A proline in a loop, flanked by phenylalanine and isoleucine, marks this site on a winged helix-turn-helix transcriptional regulator from Bacillus. The binder is a nanobody, numbered sequentially along its chain rather than by an antibody convention. Nothing here is measured: all structures and effects on binding are computational predictions.

Target sequence: MTDIYRALADPHRRRILQMLSQHERTQSDLVAAFPISQPAIKKHIAILKEEELIEERRQGKFVFYRLNEKVYQYHFEKLKHEMELVLDDKLGRLKNYLEKGE

Starting nanobody: QVQLQESGGGLVQAGGSLRLSCAASGNFYRIGPMGWYRQAPGKERELVAGIARDGYTNYADSVKGRFTISRDNAKNTVYLQMNSLKPEDTAVYYCAVKALLSPNDPEVYEYWGQGTQVTVSS

That proline is the target's P35. At the start, the nanobody's CDR1 loop lies against target A32, F34 and P35, CDR2 faces H12 and R15 on a helix, and CDR3 reaches from S28 and V31 to K61 and F62. Each variant is made from and compared with the template, meaning the best design so far.

What does N58S/L100F/D105S do, with one mutation in CDR2 and two in CDR3?

This variant ranks lower. Binder N58 rests against target H12, which the shorter serine only grazes. F100 meets target A32 just as leucine does, while S105 gives up the aspartate's faint contact with target K61 and F62. Next door, the backbone of binder N104 loses its hydrogen bond to K61. Any of these losses could contribute, and the starting design remains the template.

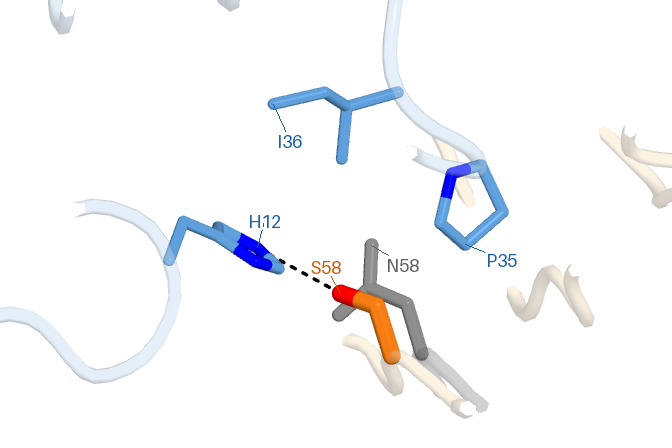
N58S beside target H12, P35 and I36, with the old side chain in gray, the new one in orange and target residues in blue. Throughout, dashed lines are the polar contacts of just the one model drawn; some don't hold up in repeat predictions, and the text doesn't count them.

What happens when Y56E puts an acid in CDR2?

Predicted affinity is far lower. Binder Y56 hydrogen-bonds to target H12 and lies against H12, R15, F34 and P35. With glutamate, the nanobody cannot be placed reliably. A negative charge might seem to suit R15, but it probably cannot replace a broad ring against this partly nonpolar surface.

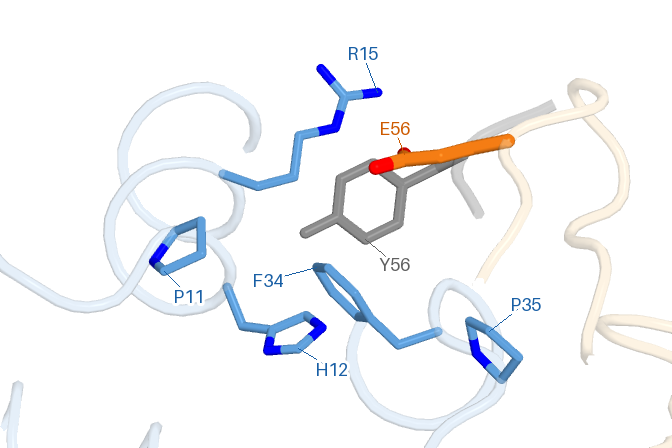
Y56E with target P11, H12, R15, F34 and P35.

How does I51L/Y56H/D105W fare?

It ranks far lower, with no dependable binding geometry. In the template, binder I51 only brushes target P35, and D105 does the same at target K61 and F62. Y56 has much more to lose, so its replacement by a smaller, more polar ring is a reasonable suspect, although leucine or the bulky tryptophan may share the blame.

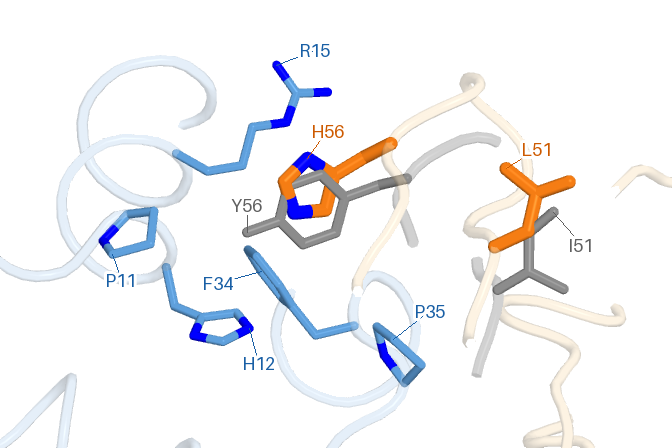
Y56H and I51L with target P11, H12, R15, F34 and P35.

What about Y56F, which removes only the hydroxyl?

The mutation is predicted to be deleterious, though less so than glutamate. Phenylalanine retains the ring but cannot form tyrosine's hydrogen bond to target H12. This suggests that the hydroxyl helps in this template, but the modelled complex is too uncertain to show where the new ring settles.

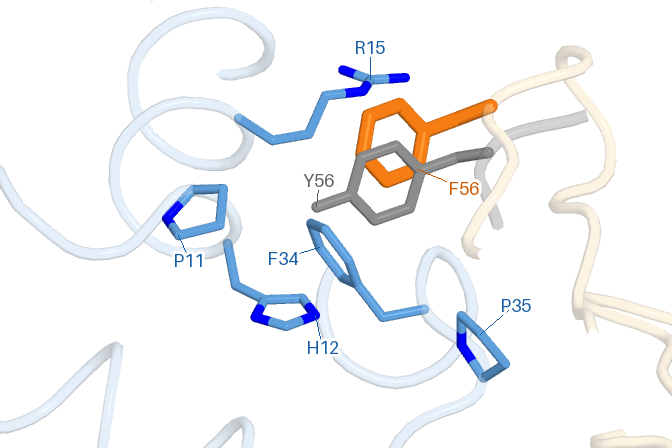
Y56F near target P11, H12, R15, F34 and P35.

What comes of combining A52V/Y56H/N104D?

The modelled interface deteriorates sharply, leaving no trustworthy placement. Valine adds bulk where binder A52 skims target R15, A33 and P35, histidine again replaces the tyrosine, and aspartate adds charge where the binder backbone bonds to target K61. Both variants containing Y56H do badly, which casts suspicion on histidine without isolating it.

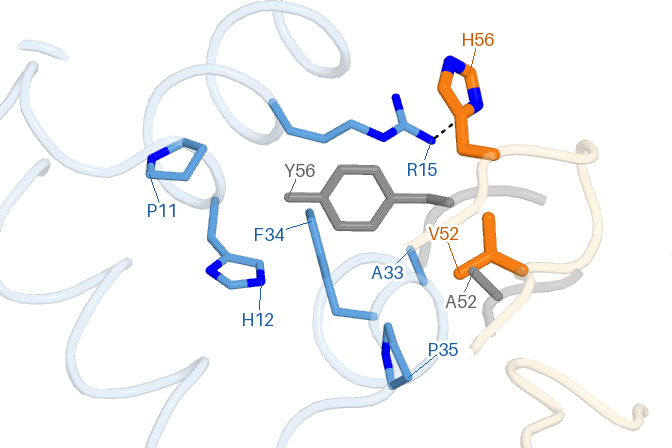
Y56H and A52V with target residues including H12, R15, A33 and P35.

Where does Y56V rank, with its small, branched side chain?

It ranks far lower than the template. The nanobody's position on the target is unresolved, so the explanation is an inference: valine is hydrophobic, but probably too short to cover the surface that tyrosine spans from target H12 and R15 to F34 and P35.

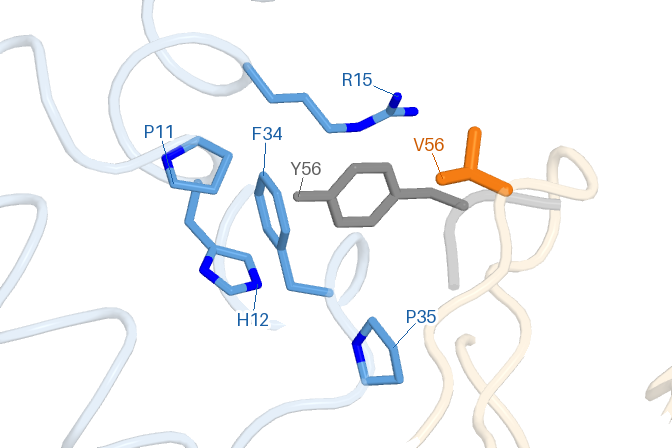
Y56V alongside target P11, H12, R15, F34 and P35.

What is the effect of P33S in CDR1?

The modelled interface improves. Binder P33 sits against target A32, F34 and P35, but proline has neither a backbone NH nor a polar side chain. Serine keeps the contact with F34 and P35, makes a backbone-to-backbone hydrogen bond with A32, and also bonds to the backbone of F34. Pairing with this exposed main chain plausibly explains the gain. Elsewhere, binder K98 and V108 settle against A32, while Y56 leaves P35. P33S is carried forward in the new template.

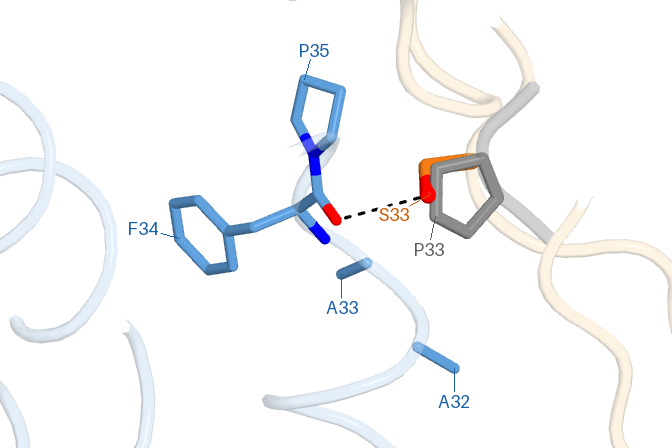
P33S with target A32, A33, F34 and P35.

How does the neighbouring mutation G32F affect the design?

It is predicted to be strongly deleterious. Binder G32 hardly reaches target A32, whereas phenylalanine presses against it, and binder N58 loses contact with target H12. These small changes do not readily explain so large a drop. The loop may need glycine's compactness or backbone freedom.

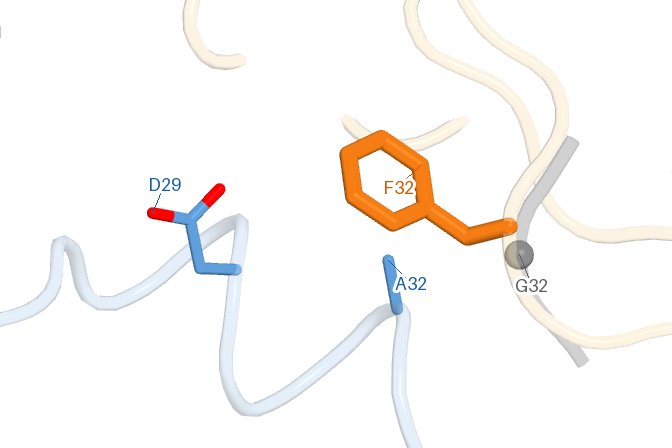
G32F near target D29 and A32.

What does Y56L do in this template?

Predicted affinity is lower. Leucine still lies against target R15 but loses tyrosine's hydrogen bond to H12 and its contact with H12 and F34. Binder N58 also leaves H12, and the backbone of binder V108 no longer bonds to target Q38. Leucine seems to supply only part of what the aromatic side chain offers.

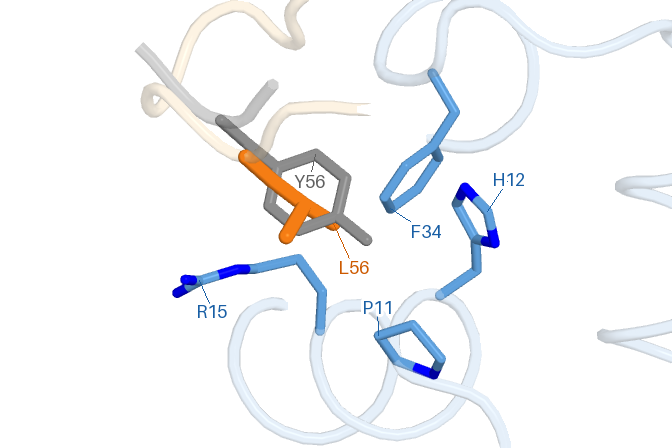
Y56L with target P11, H12, R15 and F34.

What if G50R/I51K/P106E introduces three charged residues?

The variant ranks far lower. In CDR3, binder P106 nestles against target K61 and F62 and bonds through its backbone to S28, while glutamate merely skims S28 and F62. In CDR2, R50 reaches target P35 and K51 finds no lasting partner. Binder L47 and N58 gain contact with P35, and A52 with target A33, but binder S33 slips off F34 and P35, and N58 off H12. The new contacts apparently fail to make up for those displaced, though no single mutation can be blamed.

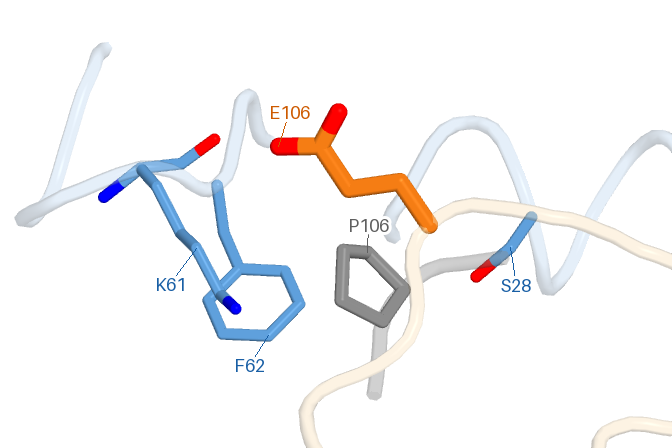
P106E beside target S28, K61 and F62.

How does CDR3 respond to V108Y?

The modelled interface deteriorates greatly. Binder V108 fits against S28, V31 and A32 on a target helix, and its backbone hydrogen-bonds to Q38. Tyrosine yields no reliable complex, probably because a large ring has too little room against that helix.

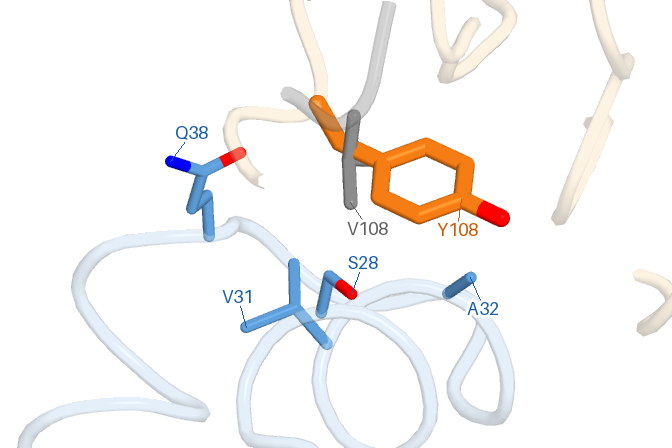
V108Y with target S28, V31, A32 and Q38.

And what is the result of N58S/N104D/V108A?

Together these mutations are predicted to be neutral, so the template stays. A108 keeps valine's contacts with target S28, V31 and A32, though not the bond to Q38. D104 preserves the backbone bond to target K61, S58 loosens the contact with target H12, and binder L100 now meets S28. A smaller side chain at 108 thus appears tolerable, at least in this company.

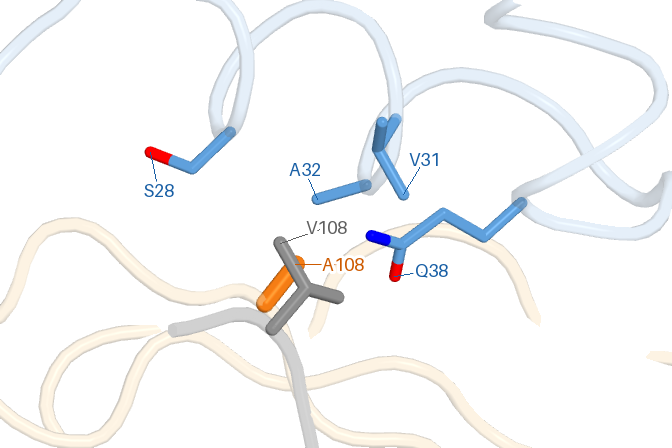
V108A with target S28, V31, A32 and Q38.

What follows from G32I in CDR1?

Predicted affinity is much lower. Glycine makes only glancing contact with target A32, yet with isoleucine the nanobody has no well-defined placement. As with phenylalanine, the likely difficulty is added bulk or a restricted backbone right beside binder S33.

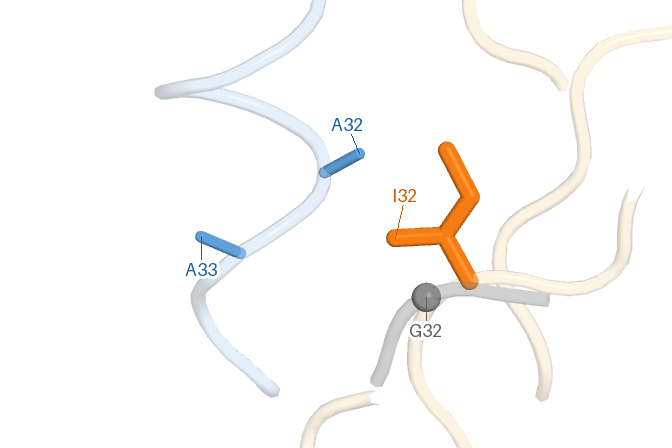
G32I near target A32 and A33.

What happens when D54Q swaps a CDR2 acid for an amide?

This variant ranks lower. Binder D54 forms a salt bridge with target R15, whereas neutral glutamine makes no stable contact with the target. Binder N58 also parts from target H12. The missing charge pair is the simplest explanation.

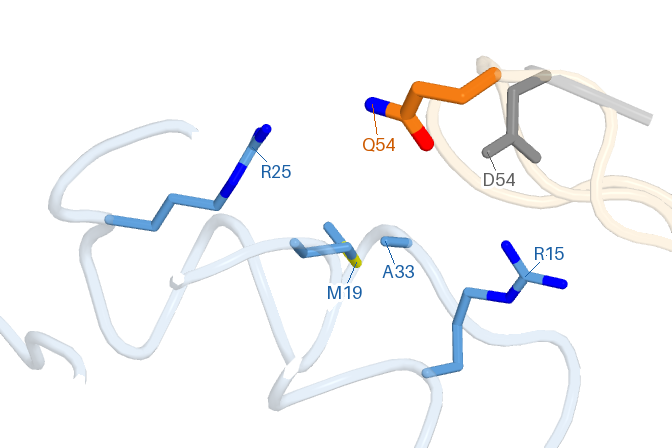
D54Q with target R15, M19, R25 and A33.

What does I51L do on its own?

It is predicted to be neutral and is not retained. Isoleucine's marginal contact with target P35 disappears, as does the contact of binder N58 with target H12, at no evident cost. Although the template has since changed, this suggests that leucine is not the main problem in I51L/Y56H/D105W.

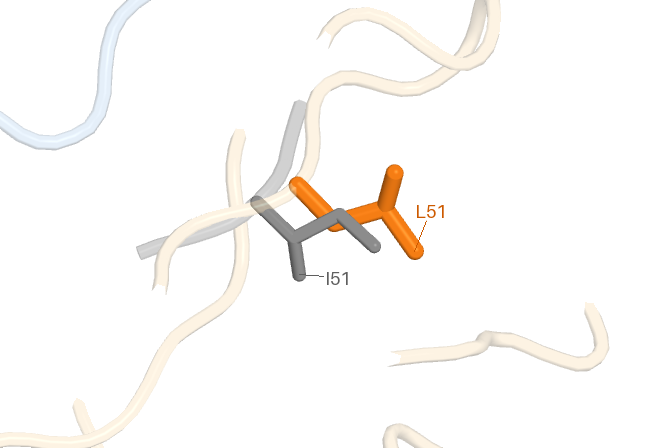
I51L, with no target residue close enough to be drawn.

How does R53S/N58S/N104D compare with the template?

It ranks higher, and all three mutations are carried forward. Neither arginine nor serine at binder position 53 steadily contacts the target. S58 leaves target H12 and only brushes P35, and D104 keeps the backbone bond to target K61. Framework L47 gains contact with P35, while binder Y56 loses its hydrogen bond to H12 and its contact with F34, and V108 loses its bond to target Q38.

These contacts do not explain the gain. Removing an arginine and adding an aspartate may suit a site bearing R15 and K61. N58S/N104D also appears in the neutral variant with V108A, but R53S is never tested alone.

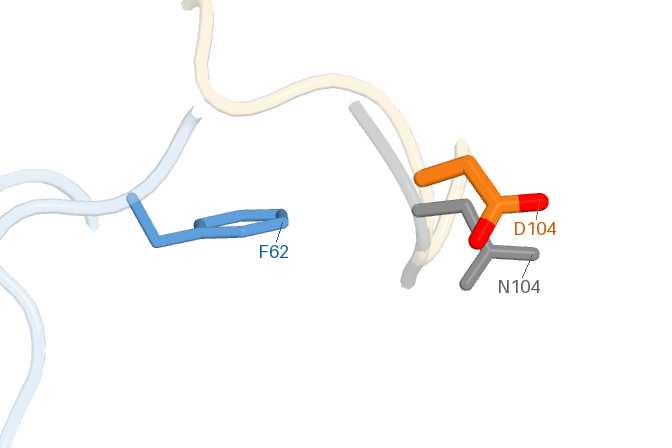
N104D beside target F62.

What does V108F do to the updated template?

It is predicted to be highly deleterious. Valine still sits against target S28, V31 and A32, and phenylalanine leaves the binding geometry unresolved. Since tyrosine behaves similarly, ring size is a likelier cause than the hydroxyl.

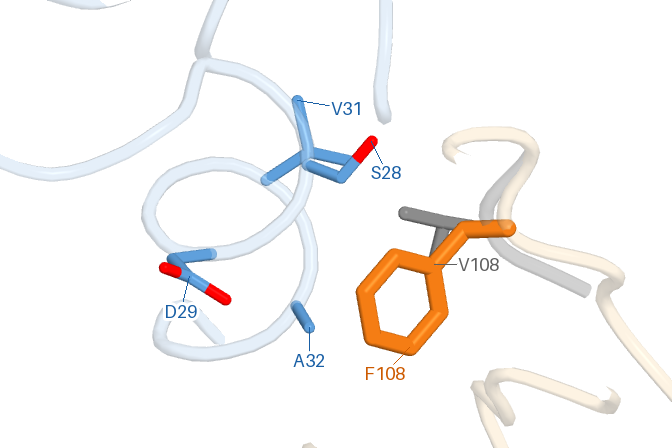
V108F with target S28, D29, V31 and A32.

How does G32F fare in this background?

It again ranks far lower. In place of glycine's light touch on target A32, there is this time no credible arrangement of the complex. The same outcome in two templates strengthens the inference that this CDR1 position cannot accommodate a large side chain.

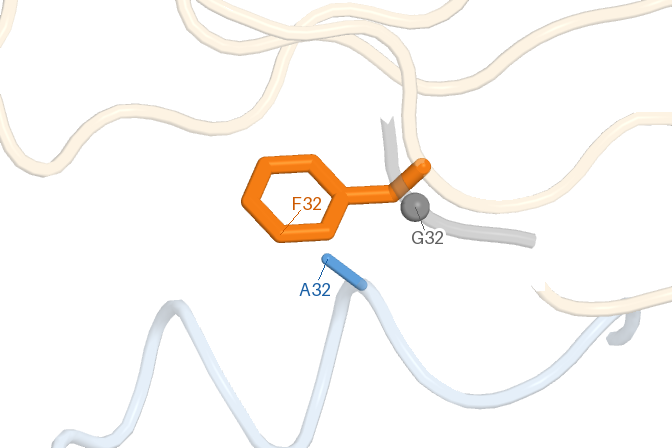
G32F beside target A32.

What about S58E in CDR2?

Predicted affinity is higher, and the mutation is kept. Serine scarcely reaches target P35, whereas glutamate lies against it and hydrogen-bonds to target H12. Its length probably lets the methylene groups meet the proline ring while the carboxylate reaches the histidine, a combination seen with neither asparagine nor serine. H12 thereby regains a hydrogen-bond partner on the binder.

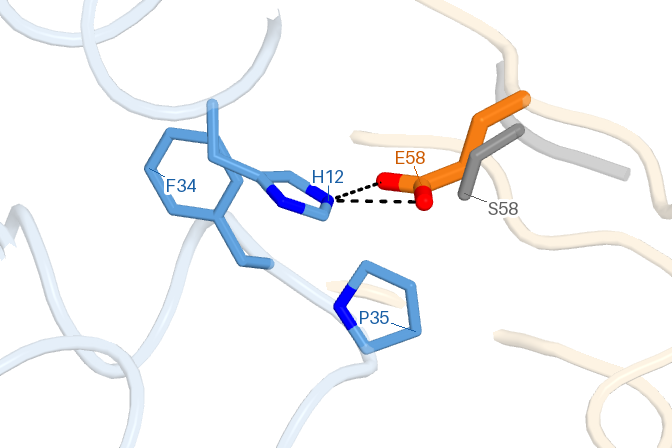
S58E with target H12, F34 and P35.

Which design comes out best overall?

It is this last variant, which carries P33S/R53S/N58E/N104D relative to the start. It ranks far higher than the starting nanobody, and its interface is modelled with confidence.

Final nanobody: QVQLQESGGGLVQAGGSLRLSCAASGNFYRIGSMGWYRQAPGKERELVAGIASDGYTEYADSVKGRFTISRDNAKNTVYLQMNSLKPEDTAVYYCAVKALLSPDDPEVYEYWGQGTQVTVSS

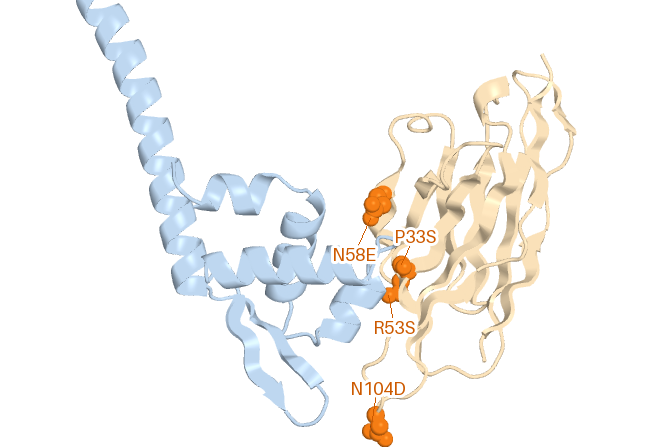
The whole final complex, with the target in pale blue, the binder in pale orange and side chains that differ from the start as orange spheres.

So what does this target want from a binder?

The predictions favor polar groups that pair with the exposed target backbone around P35. Serine at binder position 33 bonds to A32 and F34, K98 to V31, F34 and I36, and framework Y37 to P35, with L47 against the proline. They also favor an acid at binder position 54 for target R15, and glutamate at 58 to span H12 and P35. Binder R30 adds a salt bridge to target D29, though like K98, Y37 and L47 it is never varied.

Tyrosine outranks every replacement tried at binder position 56, even though its final role is limited to resting against R15. In CDR3, the models favor a small hydrophobic residue at 108 against target S28, V31 and A32, and retain P106 against K61 and F62. They argue against aromatic rings at 108, bulky replacements for binder G32, and removing the charge at 54.